Mutating a nanobody against an archaeal WD40 repeat protein

The target was a WD40 repeat domain-containing protein from Archaea: MRQFRAVIRSLVTQYGTLVALDDASIIWKQKGEREKRLKITAQASVILGLIGPNGRINRVVIGDDYGGISFVSIPKMELIERFVVGDSRIRSLCCSSISGESILVGCEDGKVHMVGQNVPNNVVTLFELEGPASALRVEGTVLHIHQGWDRKVVDWMGENTLLATV

The starting nanobody, numbered sequentially along its chain, was: QVQLVESGGGLVQAGGTLKLSCAASGSISSFNVMAWYRQAPGKQRELVASIFPNDYTEYADSVKGRFTISKDNAENTLYLRMNSLKPEDTAVYYCKALLTRRGNFYTYWGQGTQVTVSS

The predicted pose of the binder on its target:
């Protein structure tokens, strides 16, 4: 009945695997459990796993080709929330270290947004780069931004700032 | 070159209120993020509060509900209103601003203002 679909993204976790297909379906596969499916509004371009208090990934953030950001619970496979940051493909996602409840979102159009339940209108645009951020990563008080061959390091907002003698 | 100058620190009794100011030499509406940090004696400098575009604010858990970050673009000034002050809030408070221009990032710090909360 169902046609075979190409896997375009996956996230392997300690207890199951999330698979994104080329038809905007996402599938949770867990040993000993029936597969669970959810359809998002556009093809997934990036997946971020969020670790819960018990040390397991219990939520995922999925960026799509048209500016959609979907928060999905696993293993339940229920849509928690969906935000739209624009119409540009999502290229990168990372947690903000500031609250742990906001996500940094890098887009093909060069904009970087912050999204979350407590964010005003759920989306704020932080800055606009001259080209897309292909990767974002926060380490302590430093934000790393990758743009093709370039890497930028930004003195960012952190929970603790260590005064180093380096 | 942007300069940030903090003021409004001082000595206050526990339970009291202070309002810190951070005056900028340029327009603060152009900054992407502004924040307050503090450093207590013998401790690492820590983030207290941040303000992002559209007046989105975030707070450290230790100050949430007691402190309010805000800004006034017309006065080019960032504020921190501190209510229900505790001796643990004693620190030098620093203002920070982040500016993005043409894909480059510029960070500015003030020199700090002392806040002392007596028991």
């Amino acid at each position: 009945m169902r046609q075979f679909r190409a896997v375009i993204r996956s996230l392997v976790t300690q207890y199951g695997t999330l698979v994104a297909l080329d038809d905007a379906s996402i599938i949770w596969k867990q040993k000993g459990e029936r597969e669970k499916r959810l359809k998002i509004t556009a093809q997934a371009s990036v997946i971020l796993g969020l670790i819960g208090p018990n040390g397991r990934i219990n939520r995922v953030v999925i960026g799509d080709d048209y500016g959609g950001i979907s928060f999905v619970s696993i293993p339940k496979m229920e849509l928690i929330e969906r935000f739209v940051v624009g119409d540009s493909r999502i290229r990168s996602l990372c947690c903000s270290s500031i609250s742990g409840e906001s996500i940094l979102v890098g887009c093909e159009d060069g904009k970087v947004h912050m999204v979350g339940q407590n964010v005003p209108n759920n989306v704020v645009t932080l800055f606009e780069l001259e080209g897309p951020a292909s990767a974002l990563r926060v380490e302590g008080t430093v934000l790393h931004i990758h743009q093709g061959w370039d890497r930028k390091v930004v003195d960012w907002m952190g929970e603790n700032t260590l005064l180093a003698t380096v | 070159q942007v300069q940030l100058v903090e003021s409004g620190g001082g000595l206050v009794q526990a339970g009291g209120t202070l309002k810190l100011s951070c005056a900028a030499s340029g327009s603060i509406s152009s900054f992407n993020v502004m924040a307050w940090y503090r450093q207590a004696p013998g401790k690492q400098r820590e983030l207290v509060a941040s303000i992002f575009p559209n007046d989105y604010t975030e707070y450290a858990d230790s100050v949430k509900g007691r402190f309010t970050i805000s800004k006034d673009n017309a006065e080019n000034t960032l504020y921190l209103r501190m209510n229900s002050l505790k001796p643990e809030d004693t620190a030098v408070y620093y203002c920070k601003a982040l500016l993005t221009r043409r894909g480059n990032f510029y960070t500015y710090w003030g020199q700090g203002t002392q806040v002392t909360v007596s028991s």

All structures and outcomes here came from computational prediction, and none was confirmed by experiment.

1. The first variant changed binder asparagine 32 to phenylalanine, glutamate 58 to isoleucine and threonine 100 to leucine. Asn32 had hydrogen-bonded to the target's Leu126 backbone, Glu58 had touched target Ile98 and bonded to Ser99 and Ser102, and Thr100 had rested on target Phe127. The variant ranked higher and became the baseline. In a shifted pose, Phe32 met target Phe127, Ile58 met Ile98 and Met157, and Leu100 met Phe127 and Leu129. Nonpolar side chains probably suited this greasy surface, though no single mutation could be credited.

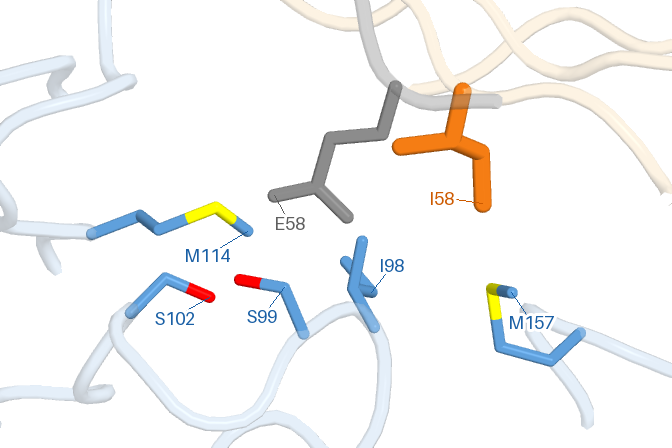
Glutamate 58 to isoleucine, with the old side chain gray, the new one orange, and target residues including Ile98 and Met157 blue. These views use one predicted model apiece and draw its polar contacts as dashes; a bond that most other predictions lack is treated as absent in the text.

2. Next came phenylalanine 32 to tyrosine, valine 33 to isoleucine and leucine 100 to histidine. Binder Phe32 and Leu100 had shared target Phe127, while Val33 only grazed target Trp156. The predicted effect was strongly negative, and the binder could not be placed reliably. Polar groups around Phe127 may have been responsible, but the mutations were not separated.

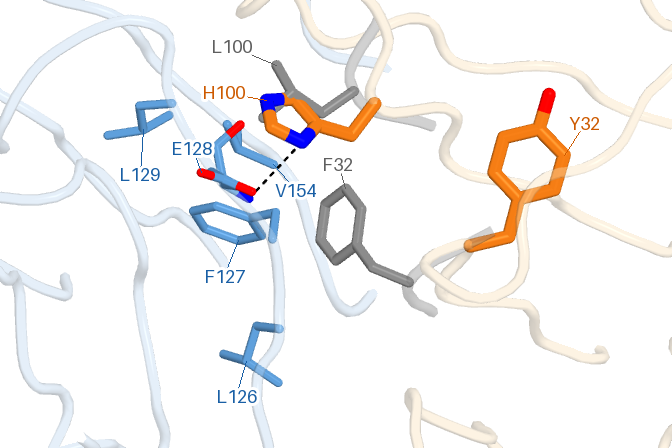
Leucine 100 to histidine and phenylalanine 32 to tyrosine, near target Phe127 and Leu129.

3. Proline 53 to aspartate replaced a binder residue lying against target Val124 and Leu126. This variant ranked far lower, with no trustworthy binding geometry. A charge beside those hydrophobic residues, or the loss of proline's rigidity, could have explained it.

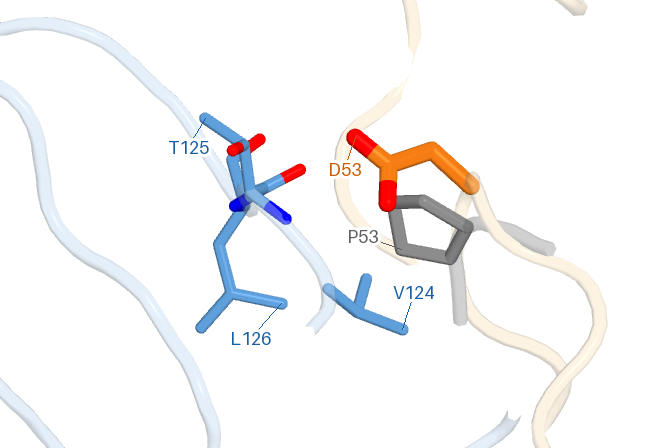
Proline 53 to aspartate, overlaid on the baseline pose beside target Val124 and Leu126.

4. Phenylalanine 32 to asparagine restored the binder's original residue where the ring had touched target Phe127. It was predicted to be very harmful. Asn32 still reached Phe127 and bonded to the Leu126 backbone, but binder Arg45 lost target Glu159, and binder Lys96 lost its bond to Gly158. The ring may have helped seat the whole nanobody.

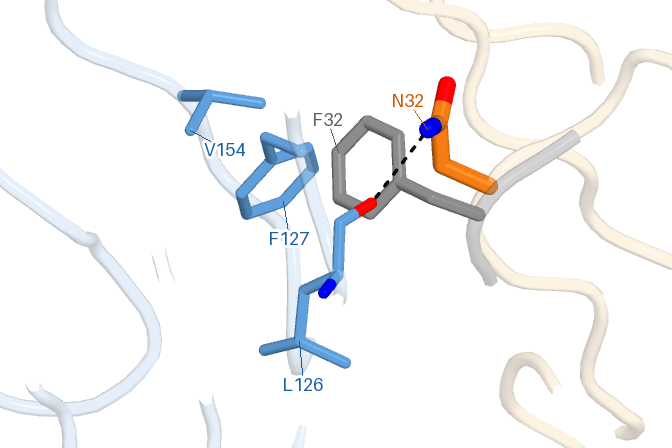
Phenylalanine 32 to asparagine, beside target Leu126 and Phe127.

5. Proline 53 to valine put a branched nonpolar side chain at the binder's contact with target Val124 and Leu126. The variant fell far below the baseline and gave no dependable pose. Since aspartate and valine both fared badly, proline's shaping of the CDR2 loop probably mattered beyond its hydrophobicity.

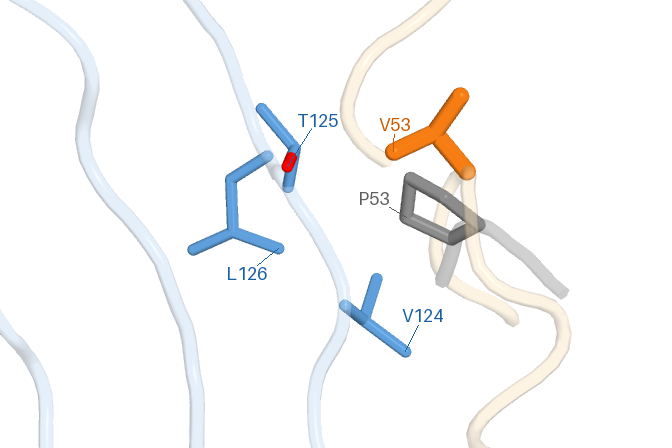
Proline 53 to valine, overlaid on the baseline pose near target Val124 and Leu126.

6. Tyrosine 56 to tryptophan enlarged a binder ring that sat against target Met114, Val119 and Pro120. The predicted effect was positive, and the mutation was kept. Trp56 held those contacts, reached target Ile98 and hydrogen-bonded to the Asn118 backbone. The indole apparently covered more of the patch while supplying a well-placed donor.

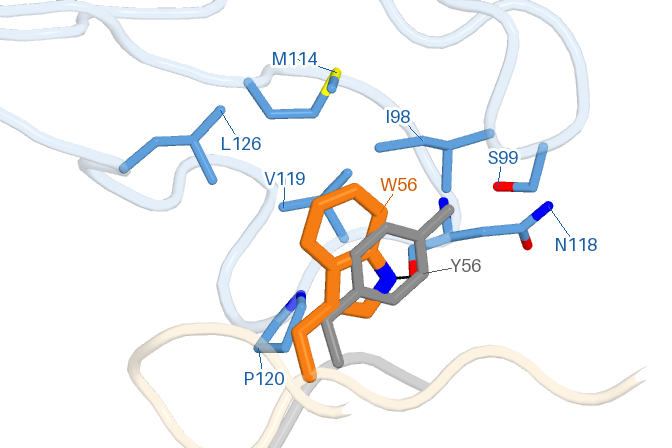
Tyrosine 56 to tryptophan, among target Ile98, Met114, Asn118, Val119 and Pro120.

7. Leucine 100 to valine shortened a binder side chain that leaned on target Phe127. This was predicted to be harmless but no help, so leucine stayed. Val100 still touched Phe127, and binder Phe105 picked up target Leu129, suggesting that a smaller aliphatic residue sufficed.

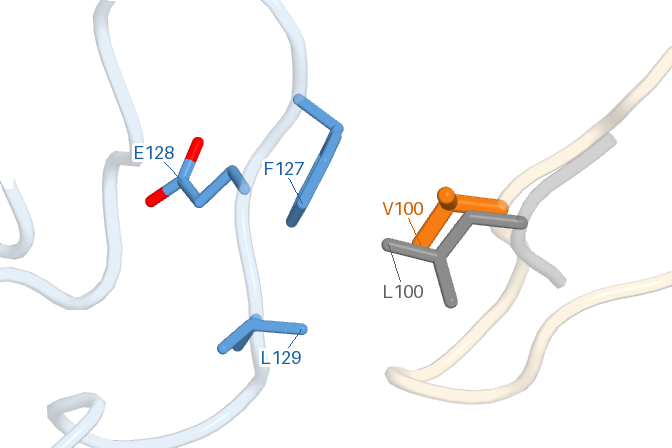
Leucine 100 to valine, next to target Phe127 and Leu129.

8. Phenylalanine 32 to asparagine was tried again, removing the ring from target Phe127 in a binder that now carried Trp56. It ranked lower. Asn32 touched Phe127 and regained its bond to target Leu126, but binder Tyr37 and Lys96 lost bonds to the target backbone at Met157 and Gly158. Again, the local hydrogen bond seemed a poor trade.

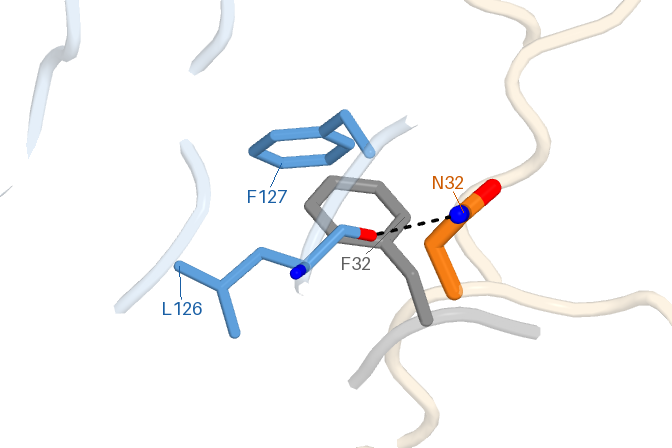
Phenylalanine 32 to asparagine, with target Leu126 and Phe127.

9. Phenylalanine 105 to aspartate altered a CDR3 residue nestled among target Phe127, Ile145, Lys152 and Val154. The predicted harm was large, and no reliable pose emerged. Despite the nearby lysine, a short carboxylate probably could not replace a ring in this mostly hydrophobic site.

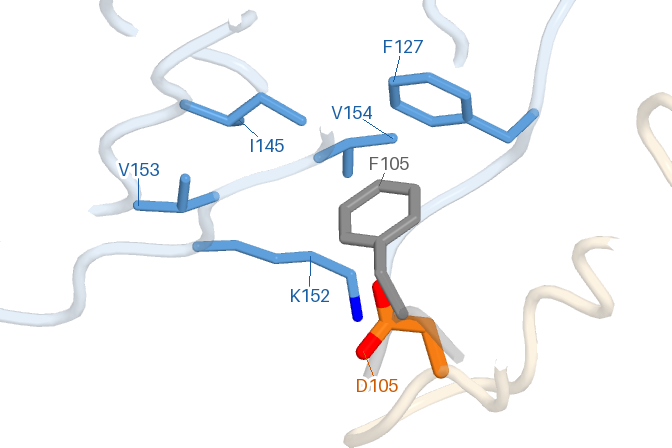
Phenylalanine 105 to aspartate, amid target Phe127, Ile145, Lys152 and Val154.

10. Glycine 103 to asparagine added a side chain where the binder had only brushed target Glu130 and Lys152. The mutation was predicted to be helpful and joined the baseline. Asn103 lay against both residues, hydrogen-bonded to target Gln147 and the Glu130 backbone, and bonded to Lys152 through its own backbone. The amide appeared to suit this polar edge.

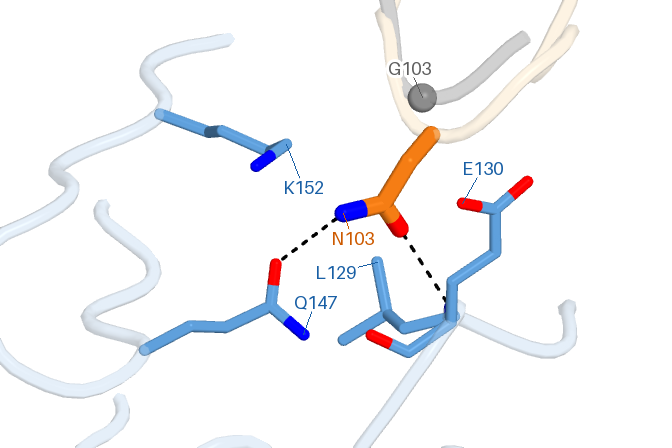
Glycine 103 to asparagine, facing target Glu130, Gln147 and Lys152.

11. Asparagine 103 to aspartate put a charge into the binder's contact with target Glu130, Gln147 and Lys152. The ranking was essentially unchanged, and asparagine remained. Asp103 kept the bonds to Gln147 and the Glu130 backbone and formed a salt bridge with Lys152, a gain perhaps offset by repulsion from Glu130.

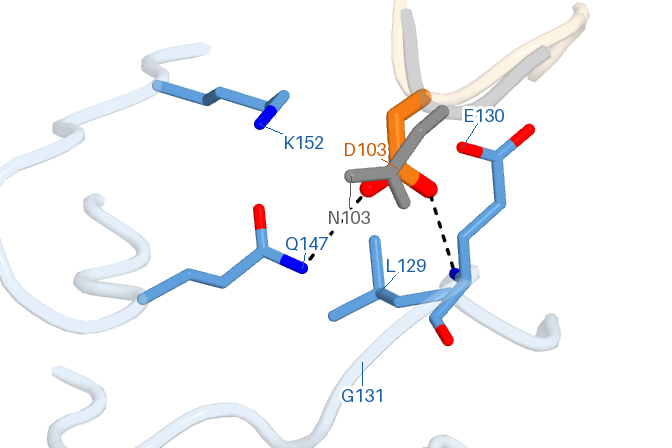
Asparagine 103 to aspartate, near target Glu130, Gln147 and Lys152.

12. One variant combined tryptophan 56 to valine, leucine 98 to tyrosine and arginine 102 to glycine. Binder Trp56 had covered the patch around target Met114, Leu98 had touched target Val154 and Trp156, and Arg102 had skimmed target Glu130. It ranked far lower. The pose moved, with Val56 touching only target Pro120 and Val124, Tyr98 bonding to the Trp156 backbone but losing Val154, and Gly102 making no lasting contact. Reduced hydrophobic coverage was a plausible cause, though the blame could not be divided.

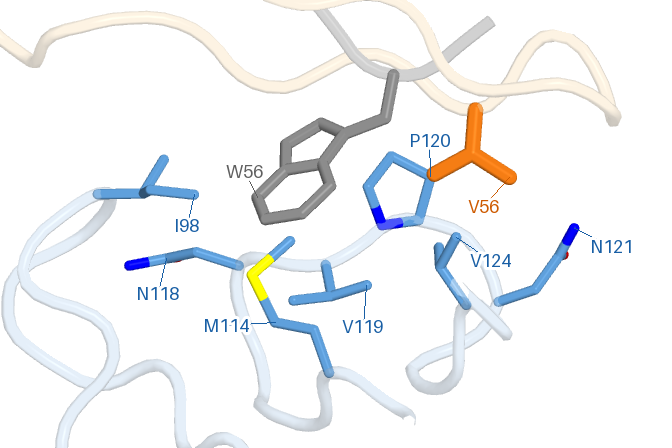
Tryptophan 56 to valine, with target Met114, Pro120 and Val124.

13. Isoleucine 58 to glutamate returned the binder's starting residue to its contact with target Ile98. The predicted effect was negative. Glu58 still touched Ile98, without its original bonds to the target serines, so it likely left an uncompensated charge against a nonpolar surface.

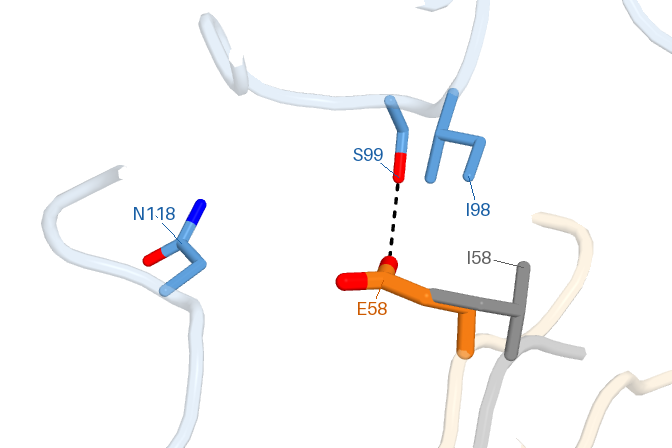
Isoleucine 58 to glutamate, beside target Ile98 and Ser99.

14. Asparagine 103 to serine shortened the binder residue linking target Glu130, Gln147 and Lys152. This variant ranked lower. Ser103 bonded only to Glu130, and binder Phe105 lost target Leu129. Serine was probably too short to span the site.

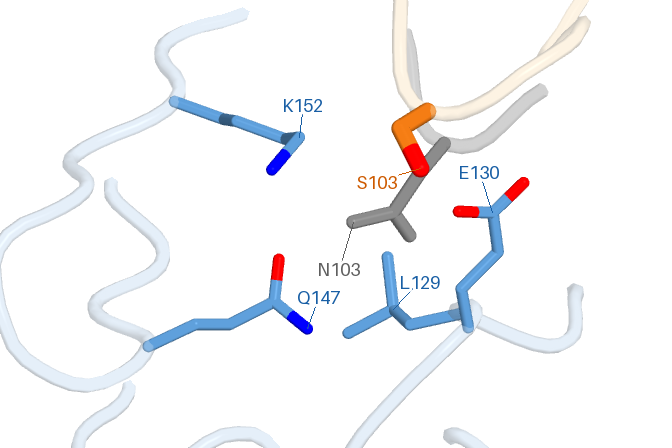
Asparagine 103 to serine, opposite target Glu130, Gln147 and Lys152.

15. Asparagine 103 to threonine placed a branched alcohol where the amide had engaged those same target residues. It was predicted to be harmful. Thr103 merely rested on target Glu130, with no hydrogen bonds, supporting the idea that this position needed the reach of asparagine or aspartate.

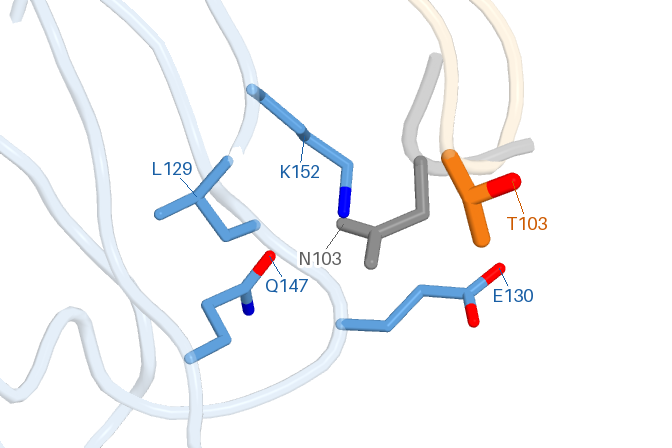
Asparagine 103 to threonine, by target Glu130, Gln147 and Lys152.

16. Proline 53 to tryptophan came with tryptophan 56 to tyrosine and lysine 96 to serine. Binder Pro53 had touched target Val124 and Leu126, Trp56 had covered the Met114 patch, and Lys96 had bonded to the target backbone at Asp155 and Gly158. The predicted effect was strongly negative, leaving the pose uncertain. Earlier variants made both the lost proline and the smaller ring at 56 suspects, while the contribution of Lys96 was never isolated.

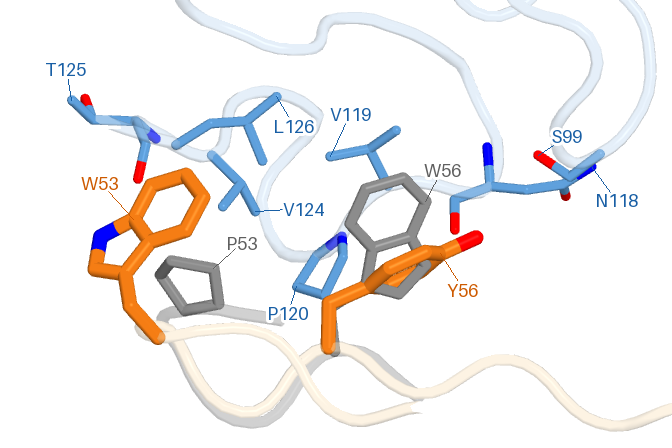
Tryptophan 56 to tyrosine and proline 53 to tryptophan, overlaid on the baseline pose near target Pro120, Val124 and Leu126.

17. Another variant joined phenylalanine 32 to asparagine, leucine 100 to phenylalanine and asparagine 103 to serine. Binder Phe32 had touched target Phe127, Leu100 had touched Phe127 and Leu129, and Asn103 had engaged the polar edge. It ranked far below the baseline. Asn32 kept target Phe127 and bonded to Leu126, Phe100 left Phe127 to lie on Glu128, Leu129 and Lys152, and Ser103 lost Gln147. The mutations at 32 and 103 had each been unfavorable alone, so the effect of Phe100 stayed unclear.

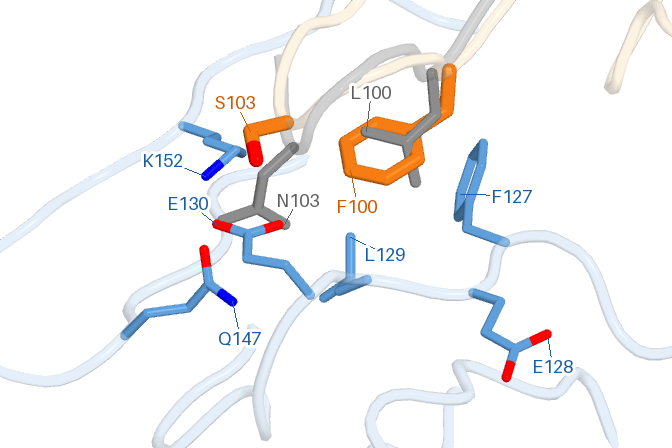
Leucine 100 to phenylalanine and asparagine 103 to serine, near target Phe127, Leu129, Gln147 and Lys152.

The best design was variant 10, carrying Phe32, Trp56, Ile58, Leu100 and Asn103. It ranked far higher than the start, with a moderately confident predicted interface. Its sequence was: QVQLVESGGGLVQAGGTLKLSCAASGSISSFFVMAWYRQAPGKQRELVASIFPNDWTIYADSVKGRFTISKDNAENTLYLRMNSLKPEDTAVYYCKALLLRRNNFYTYWGQGTQVTVSS

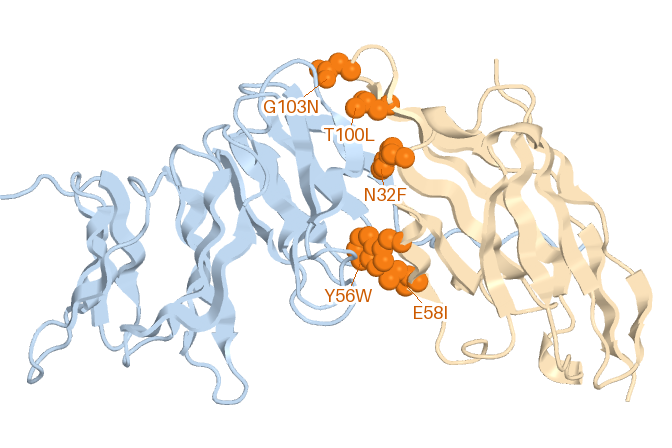
The final complex, with the target pale blue, the binder pale orange and the mutated side chains as orange spheres.

The predictions favored a binder that covered two hydrophobic patches on this target. At the patch formed by target Ile98, Met114, Val119 and Pro120, they preferred tryptophan at binder position 56 and isoleucine at 58, with Pro53 preserved nearby. Around target Phe127, they favored phenylalanine at binder positions 32 and 105, and accepted leucine or valine at 100. At the polar edge of target Glu130, Gln147 and Lys152, they favored asparagine or aspartate at binder position 103. Binder Tyr37 and Lys96 supplied modelled hydrogen bonds to the target backbone, although neither was tested alone. The predictions argued against placing charges on the hydrophobic patches, replacing the proline, shrinking the aromatic residues, or using side chains too short to span the polar edge.